Mutations in a minibinder against a DUF416 family protein

The target was a DUF416 family protein from Echinimonadaceae.

Target sequence: MAFNDQLRELQSWQQAAYCAAIAERMLPNFQLFAEANDSEAGRKARAILDTVWEHLTVAGSRIDFVKQAEKLQELMPDPSIDDSLGCFLGLDAALAVDHCLQLLIQKDAEQVVSISRLSRASVARFIEATSELDQNEKLSSHPLMVFEHDSQDEILTHVENKAKLDYQHNKQLRQLIREQGVSSIGIER

Starting minibinder, 64 residues: MSKKEELDAAFERFLRENAGDFTPEEVEVLRLYWKLQPSPKSRTAEETIEIILKELEKYRRRKQ

Computed backbone of the complex, before any changes:
Amino acid sequence: MAFNDQLRELQSWQQAAYCAAIAERMLPNFQLFAEANDSEAGRKARAILDTVWEHLTVAGSRIDFVKQAEKLQELMPDPSIDDSLGCFLGLDAALAVDHCLQLLIQKDAEQVVSISRLSRASVARFIEATSELDQNEKLSSHPLMVFEHDSQDEILTHVENKAKLDYQHNKQLRQLIREQGVSSIGIER
Amino acid sequence: MSKKEELDAAFERFLRENAGDFTPEEVEVLRLYWKLQPSPKSRTAEETIEIILKELEKYRRRKQ
């Protein structure tokens, strides 16, 4: 079965956990950009993603994800104003958080496919912008792309191991990602 | 020389002139932060380096 089809066939809570883990890998990329602009946006985006984790890890939570998505829209980097690599990578991370929110609002399986693709594309953007690859060097062999591929496989394996929502299992996933110690492009947490 | 090349040259000069202030690990952190700098359209190399050094100080505090 193709990887994207495996993602589409996950149960709704498994898809949400997958998205949260991907966004967690990317969030430091946005936080660094926001801090470099002396902006509170990084802390605010952290808080928004934490509401997604709360939904997955705490029984009885009541979160208005439409309101969280509205807050996130105010934090989006704007490449028409700032065309730096850091801005594009920050936008990718903010869009990843938005995919988490949209999945929880709409329960649309294409959100999980979209965030998986977004994360890989963001790593590729970083590699292509910062590396000189010759004709025989493949993007897929770059250590960060291998890290991205292996991380997505590990996340999929983790969420597949529980057929029903398990708050502790989702806490373990969050810890697994945070223990990587670096973001998808190597920014230390 | 393009604006980008001028800024990169200024950054490399800064690293050479201040090599004793940083560990090899810290130099790699600075290089990563330089690659991810916000648009330099309204900033000098010195202003960007100042921002990146503030981020390095935050990194150092997290490692303490």

All structures and outcomes described here were predicted by a model rather than measured, and real binding may differ.

The first candidate was I51F, in the binder's third helix, where isoleucine rested against target A36. Predicted binding was improved, and this became the current lead. The ring reached target L32 and E35 as well as A36, so wider coverage of that helix probably helped. Salt bridges also shifted elsewhere.

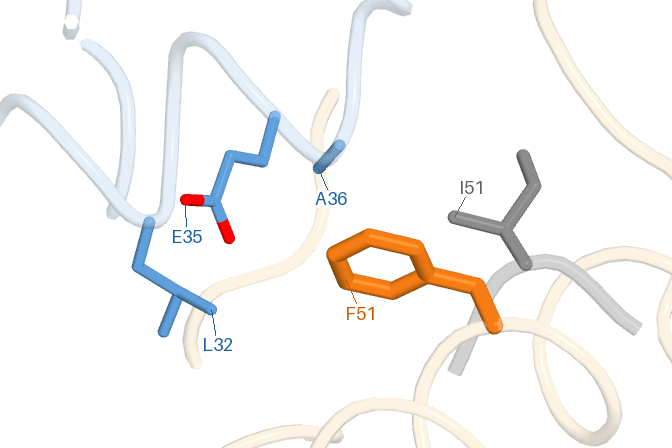
I51F beside target L32, E35 and A36, with the old side chain in gray, the new one in orange and target residues in blue. In every panel, a dashed line is a polar contact in that particular model; the discussion ignores those that don't recur across predictions.

Q37F replaced a glutamine in the binder's second helix that only grazed target A36 and S84. The calculation favored the mutation, and it was kept. F37 lay against target L32 and A36, and binder L36 gained a backbone hydrogen bond with target G86. An aromatic ring likely suited this nonpolar patch better than an amide did.

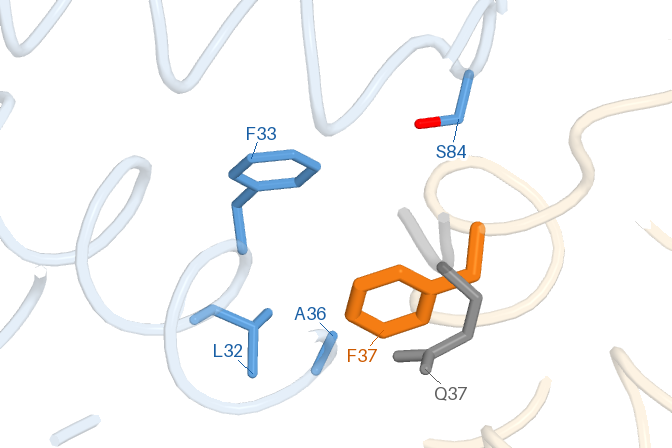
Q37F with target L32, F33, A36 and S84.

R43D changed a binder loop arginine that formed a salt bridge with target D82. Predicted binding was greatly reduced, and the current lead stood. The aspartate found no stable partner. A plausible cause was repulsion from the acidic target loop carrying D82 and D83.

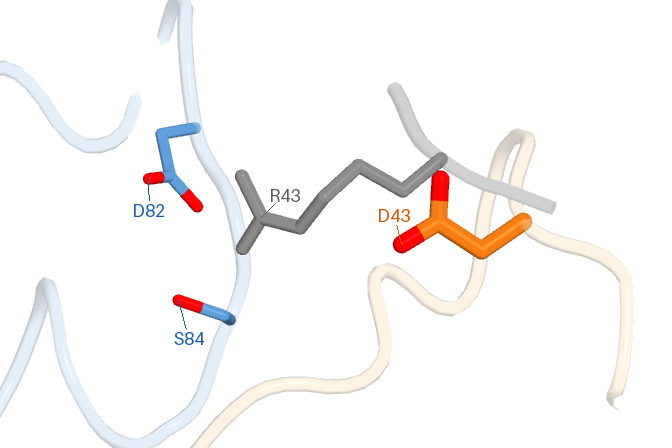
R43D with target D82 and S84.

P38V altered the loop just after the binder's second helix, where proline lightly brushed target S84 and L85. This candidate was expected to be a stronger binder and became the current lead. Valine itself only skimmed target S84, so its contacts did not explain the gain. A small backbone adjustment may have contributed, since binder K35 gained a hydrogen bond to the backbone of target T130, and binder R62 a salt bridge with target E188.

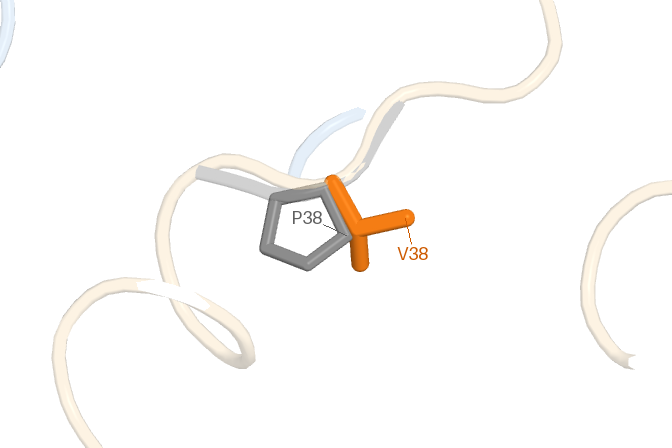
P38V, with no target residue near enough to draw.

In the binder's third helix, E55Q replaced a glutamate that touched target L32 and sat near the like charge of target E35. Predicted binding was unchanged, and the mutation was left out. Glutamine kept the contact with target L32, suggesting that the neighboring negative charges had cost little.

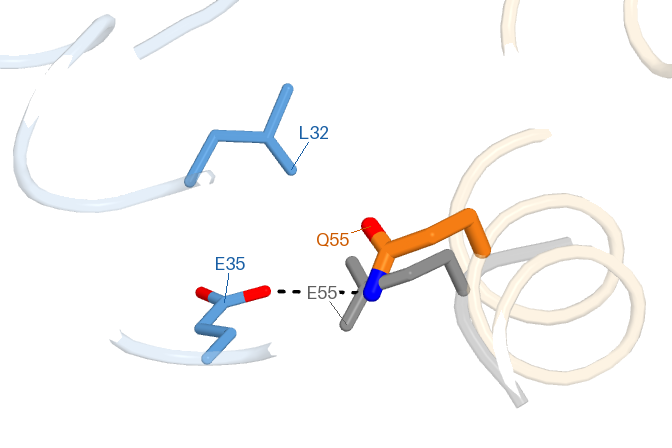
E55Q with target L32 and E35.

R43E returned to the binder's loop arginine, which at this stage paired with target D82 and hydrogen-bonded to target S84. It was strongly disfavored by the calculation and dropped. Glutamate made no lasting contact, and binder S39 lost its hold on target D82, D83 and S84. As with aspartate, negative charge beside an acidic loop was the likely problem.

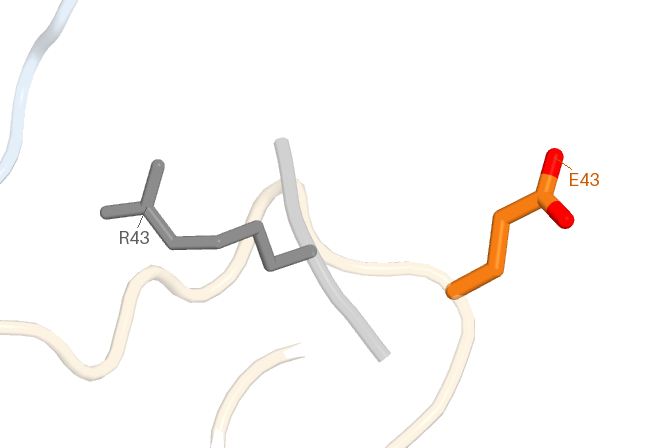
R43E, with the old binder laid onto the new pose and no target residue near enough to draw.

F51K exchanged the binder phenylalanine introduced earlier, by now lying against target E35 and A36, for lysine. Predicted binding was improved, making this the current lead, with F37 and V38 retained. K51 still touched target A36 and added hydrogen bonds to its backbone and to target N37, while binder K54 gained a salt bridge with target D38. Lysine probably suited the end of this target helix by offering both a long nonpolar stem and a hydrogen-bonding tip.

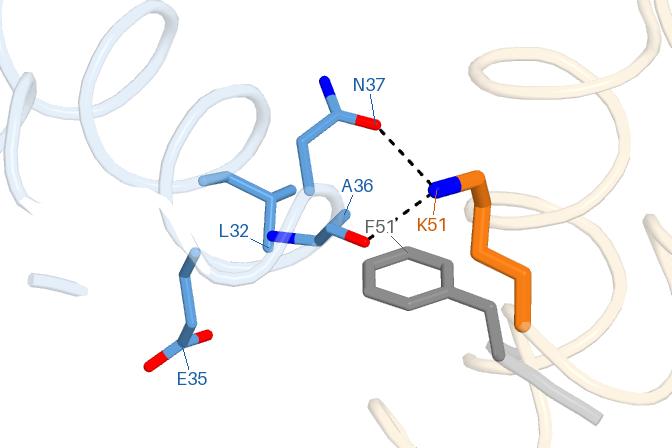
F51K with target L32, E35, A36 and N37.

Y59F removed the hydroxyl from a tyrosine in the binder's third helix that had marginal contact with target E188. The calculation showed no clear preference, so tyrosine stayed. Phenylalanine was just as peripheral, and the hydroxyl appeared to contribute little.

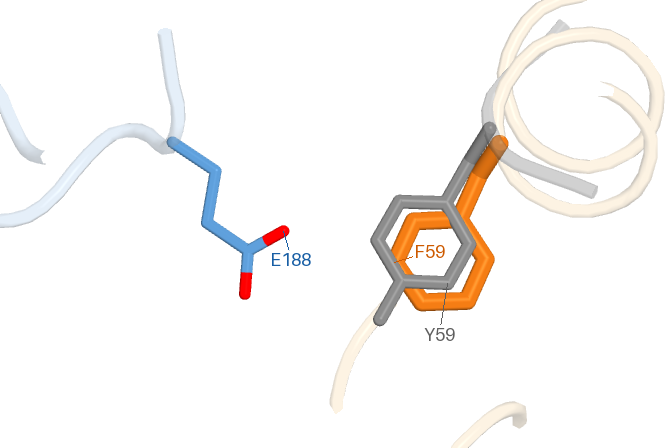
Y59F with target E188.

L36F changed a leucine in the binder's second helix that nestled against target L85, G86 and F126 and shared a backbone hydrogen bond with G86. The candidate was expected to be a weaker binder and was set aside. The hydrogen bond survived, but the ring met target L32, F33, G86 and L89, leaving L85 and F126. Leucine's shape apparently fitted this site better than the larger, flat ring.

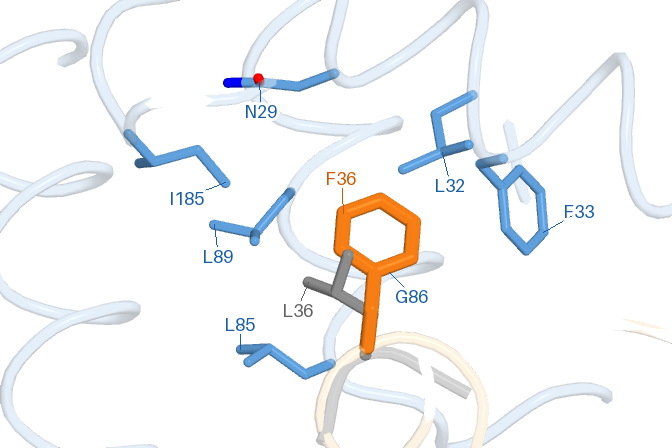
L36F among target residues including L32, F33, L85, G86 and L89.

K54R swapped a lysine in the binder's third helix that was salt-bridged to target D38. Predicted binding stayed about the same, and lysine was retained. Arginine made only glancing contact with target A36 and D38, which suggested that the bridge was not essential.

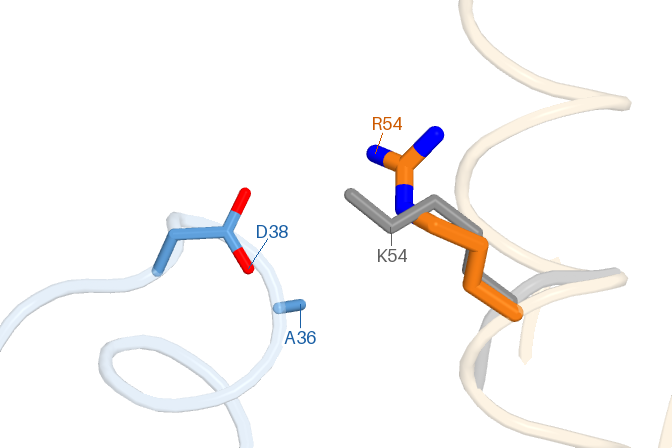
K54R with target A36 and D38.

R43L put leucine in place of the binder loop arginine paired with target D82. The calculation neither favored nor disfavored it, and the current lead was kept. Leucine had no persistent target contact, so the salt bridge seemed dispensable. Although the background had changed, this implied that R43D and R43E had suffered mainly from their negative charge.

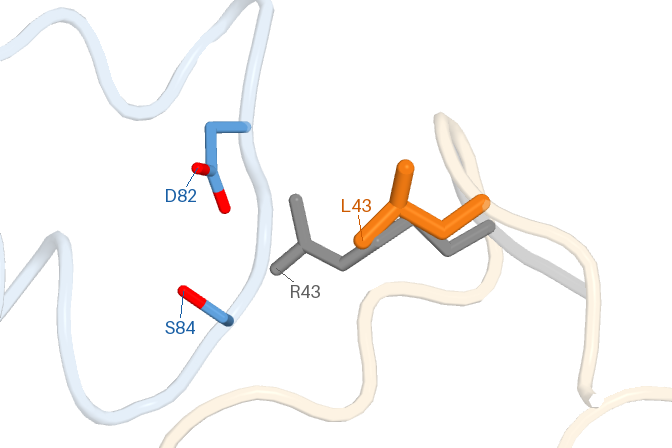
R43L with target D82 and S84.

K35M replaced a lysine in the binder's second helix that leaned on target T130. Predicted binding was unchanged, and the mutation was not adopted. Methionine made the same contact, which therefore probably did not depend on charge.

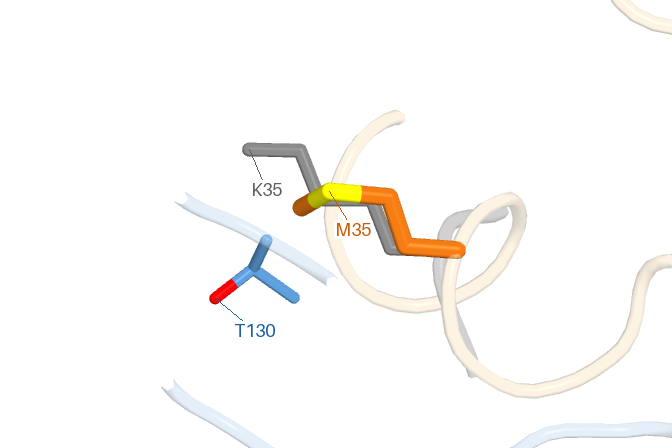
K35M with target T130.

K4R lay in the binder's first helix, where lysine had no regular contact with the target. The candidate was expected to bind about as well as the current lead and did not replace it. Arginine also stayed out of the interface, the likely reason it made no difference.

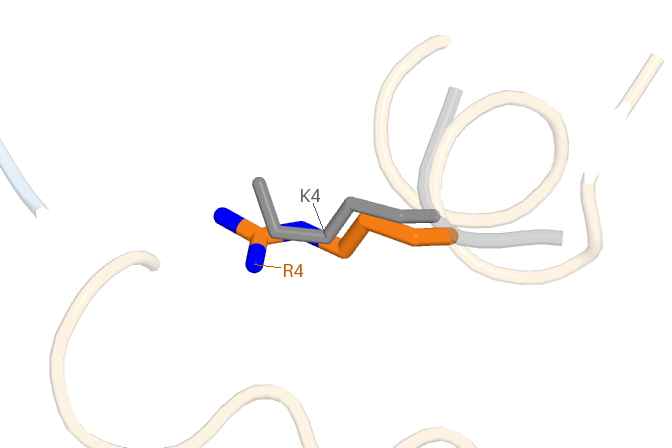
K4R, with no target residue near enough to draw.

E55L revisited the binder's third-helix glutamate, which now touched target E35 and A36 and hydrogen-bonded to the A36 backbone. No real change in binding was predicted, so glutamate remained. Leucine lay against target L32, E35 and A36. Extra nonpolar contact and relief from like charges may have offset the lost hydrogen bond, or the position may simply have been tolerant, as E55Q had suggested.

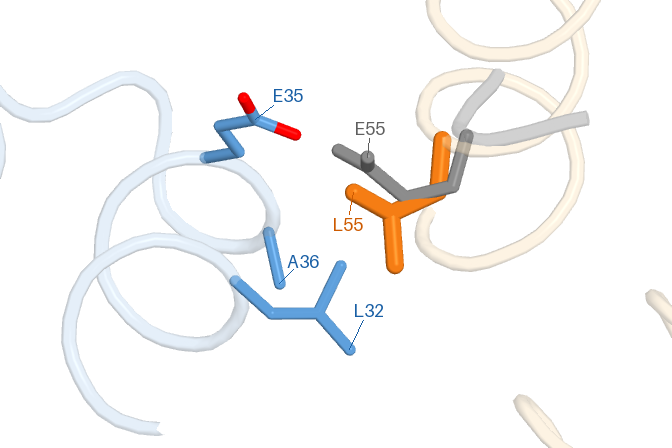
E55L with target L32, E35 and A36.

L36Q substituted glutamine for the binder leucine seated against target L85, G86 and F126. Predicted binding was sharply reduced, and leucine was kept. Glutamine preserved the backbone hydrogen bond with target G86 but lost the side-chain packing. Together with L36F, this pointed to a site that needed both nonpolar character and a matching shape.

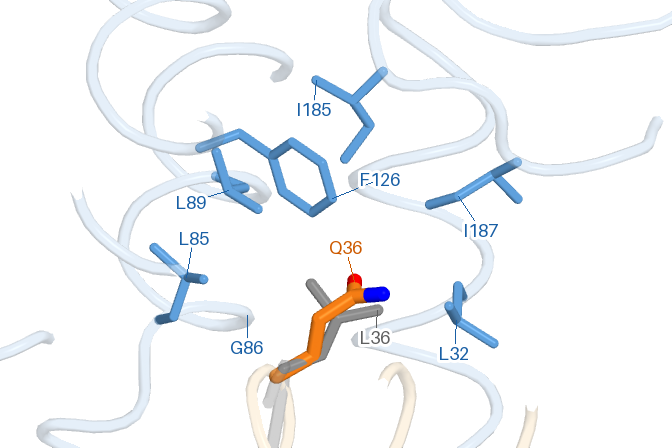
L36Q among target residues including L85, G86, F126, I185 and I187.

K58I changed a lysine in the binder's third helix that touched target E35, hydrogen-bonded to its backbone and formed a salt bridge with target D38. The calculation put it level with the current lead, and it was not carried forward. Isoleucine kept only the packing against target E35. The polar contacts may have been worth little because water competed for them.

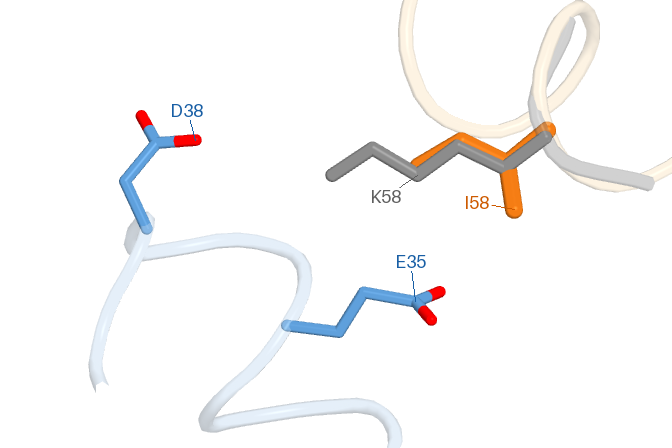
K58I with target E35 and D38.

V38W placed tryptophan at the binder loop position where valine just reached target S84 and L85. This candidate was expected to be a much weaker binder and was discarded. Tryptophan touched the same residues just as lightly, while binder K41 lost a backbone hydrogen bond to target D83 and binder S42 gained a hydrogen bond to target I81. The contacts did not account for so large a drop, though the bulky ring may have disturbed the loop.

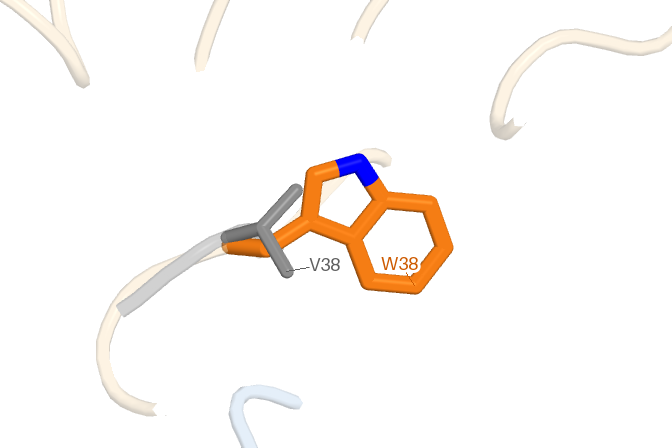
V38W, with no target residue near enough to draw.

K35H introduced histidine where the binder's second-helix lysine met target T130. Predicted binding was essentially unchanged, and lysine stayed. Histidine rested on target T130 as lysine and methionine had, consistent with an undemanding contact.

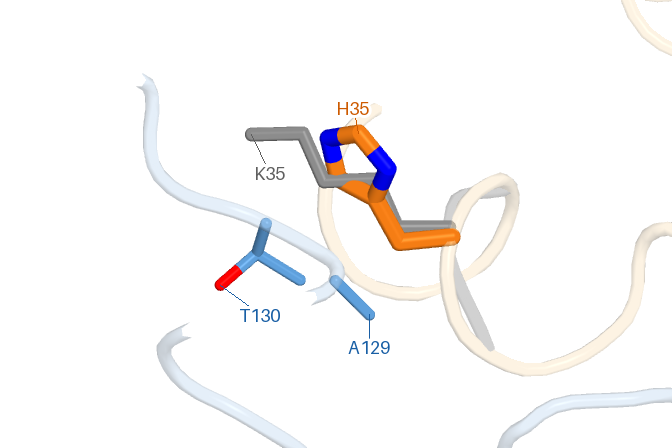
K35H with target A129 and T130.

The best design overall carried Q37F+P38V+I51K, with position 51 having passed through phenylalanine. Its predicted binding was greatly improved over the start, and its interface was modelled with confidence.

Final sequence: MSKKEELDAAFERFLRENAGDFTPEEVEVLRLYWKLFVSPKSRTAEETIEKILKELEKYRRRKQ

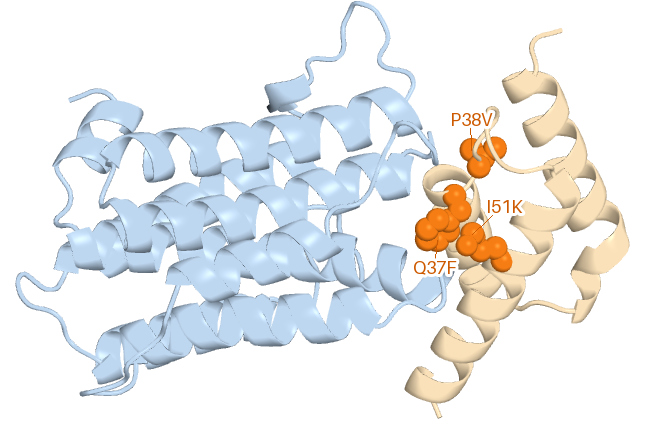
The whole final complex, with the target in pale blue, the binder in pale orange and side chains that differ from the start as orange spheres.

Taken together, the predictions favored a nonpolar core on the binder's second helix. Position 36 did best with leucine against target L85, G86 and F126, along with a backbone hydrogen bond to G86. Position 37 benefited from phenylalanine against target L32, F33 and A36. In the following loop, valine at 38 was preferred to proline, for reasons the contacts left unclear. On the third helix, position 51 favored lysine, which could both pack against target A36 and hydrogen-bond to target A36 and N37.

Around this core, binder S39 and K41 held the target loop at D83, and basic residues on the third helix faced target E35, D38 and E188. The individual salt bridges tested seemed to matter little, and binder positions 35, 54, 55, 58 and 59 tolerated the substitutions tried without a predicted gain. What the predictions disfavored was an acidic residue at binder position 43 near target D82 and D83, a polar or aromatic replacement for binder L36, and a side chain as bulky as tryptophan at binder position 38.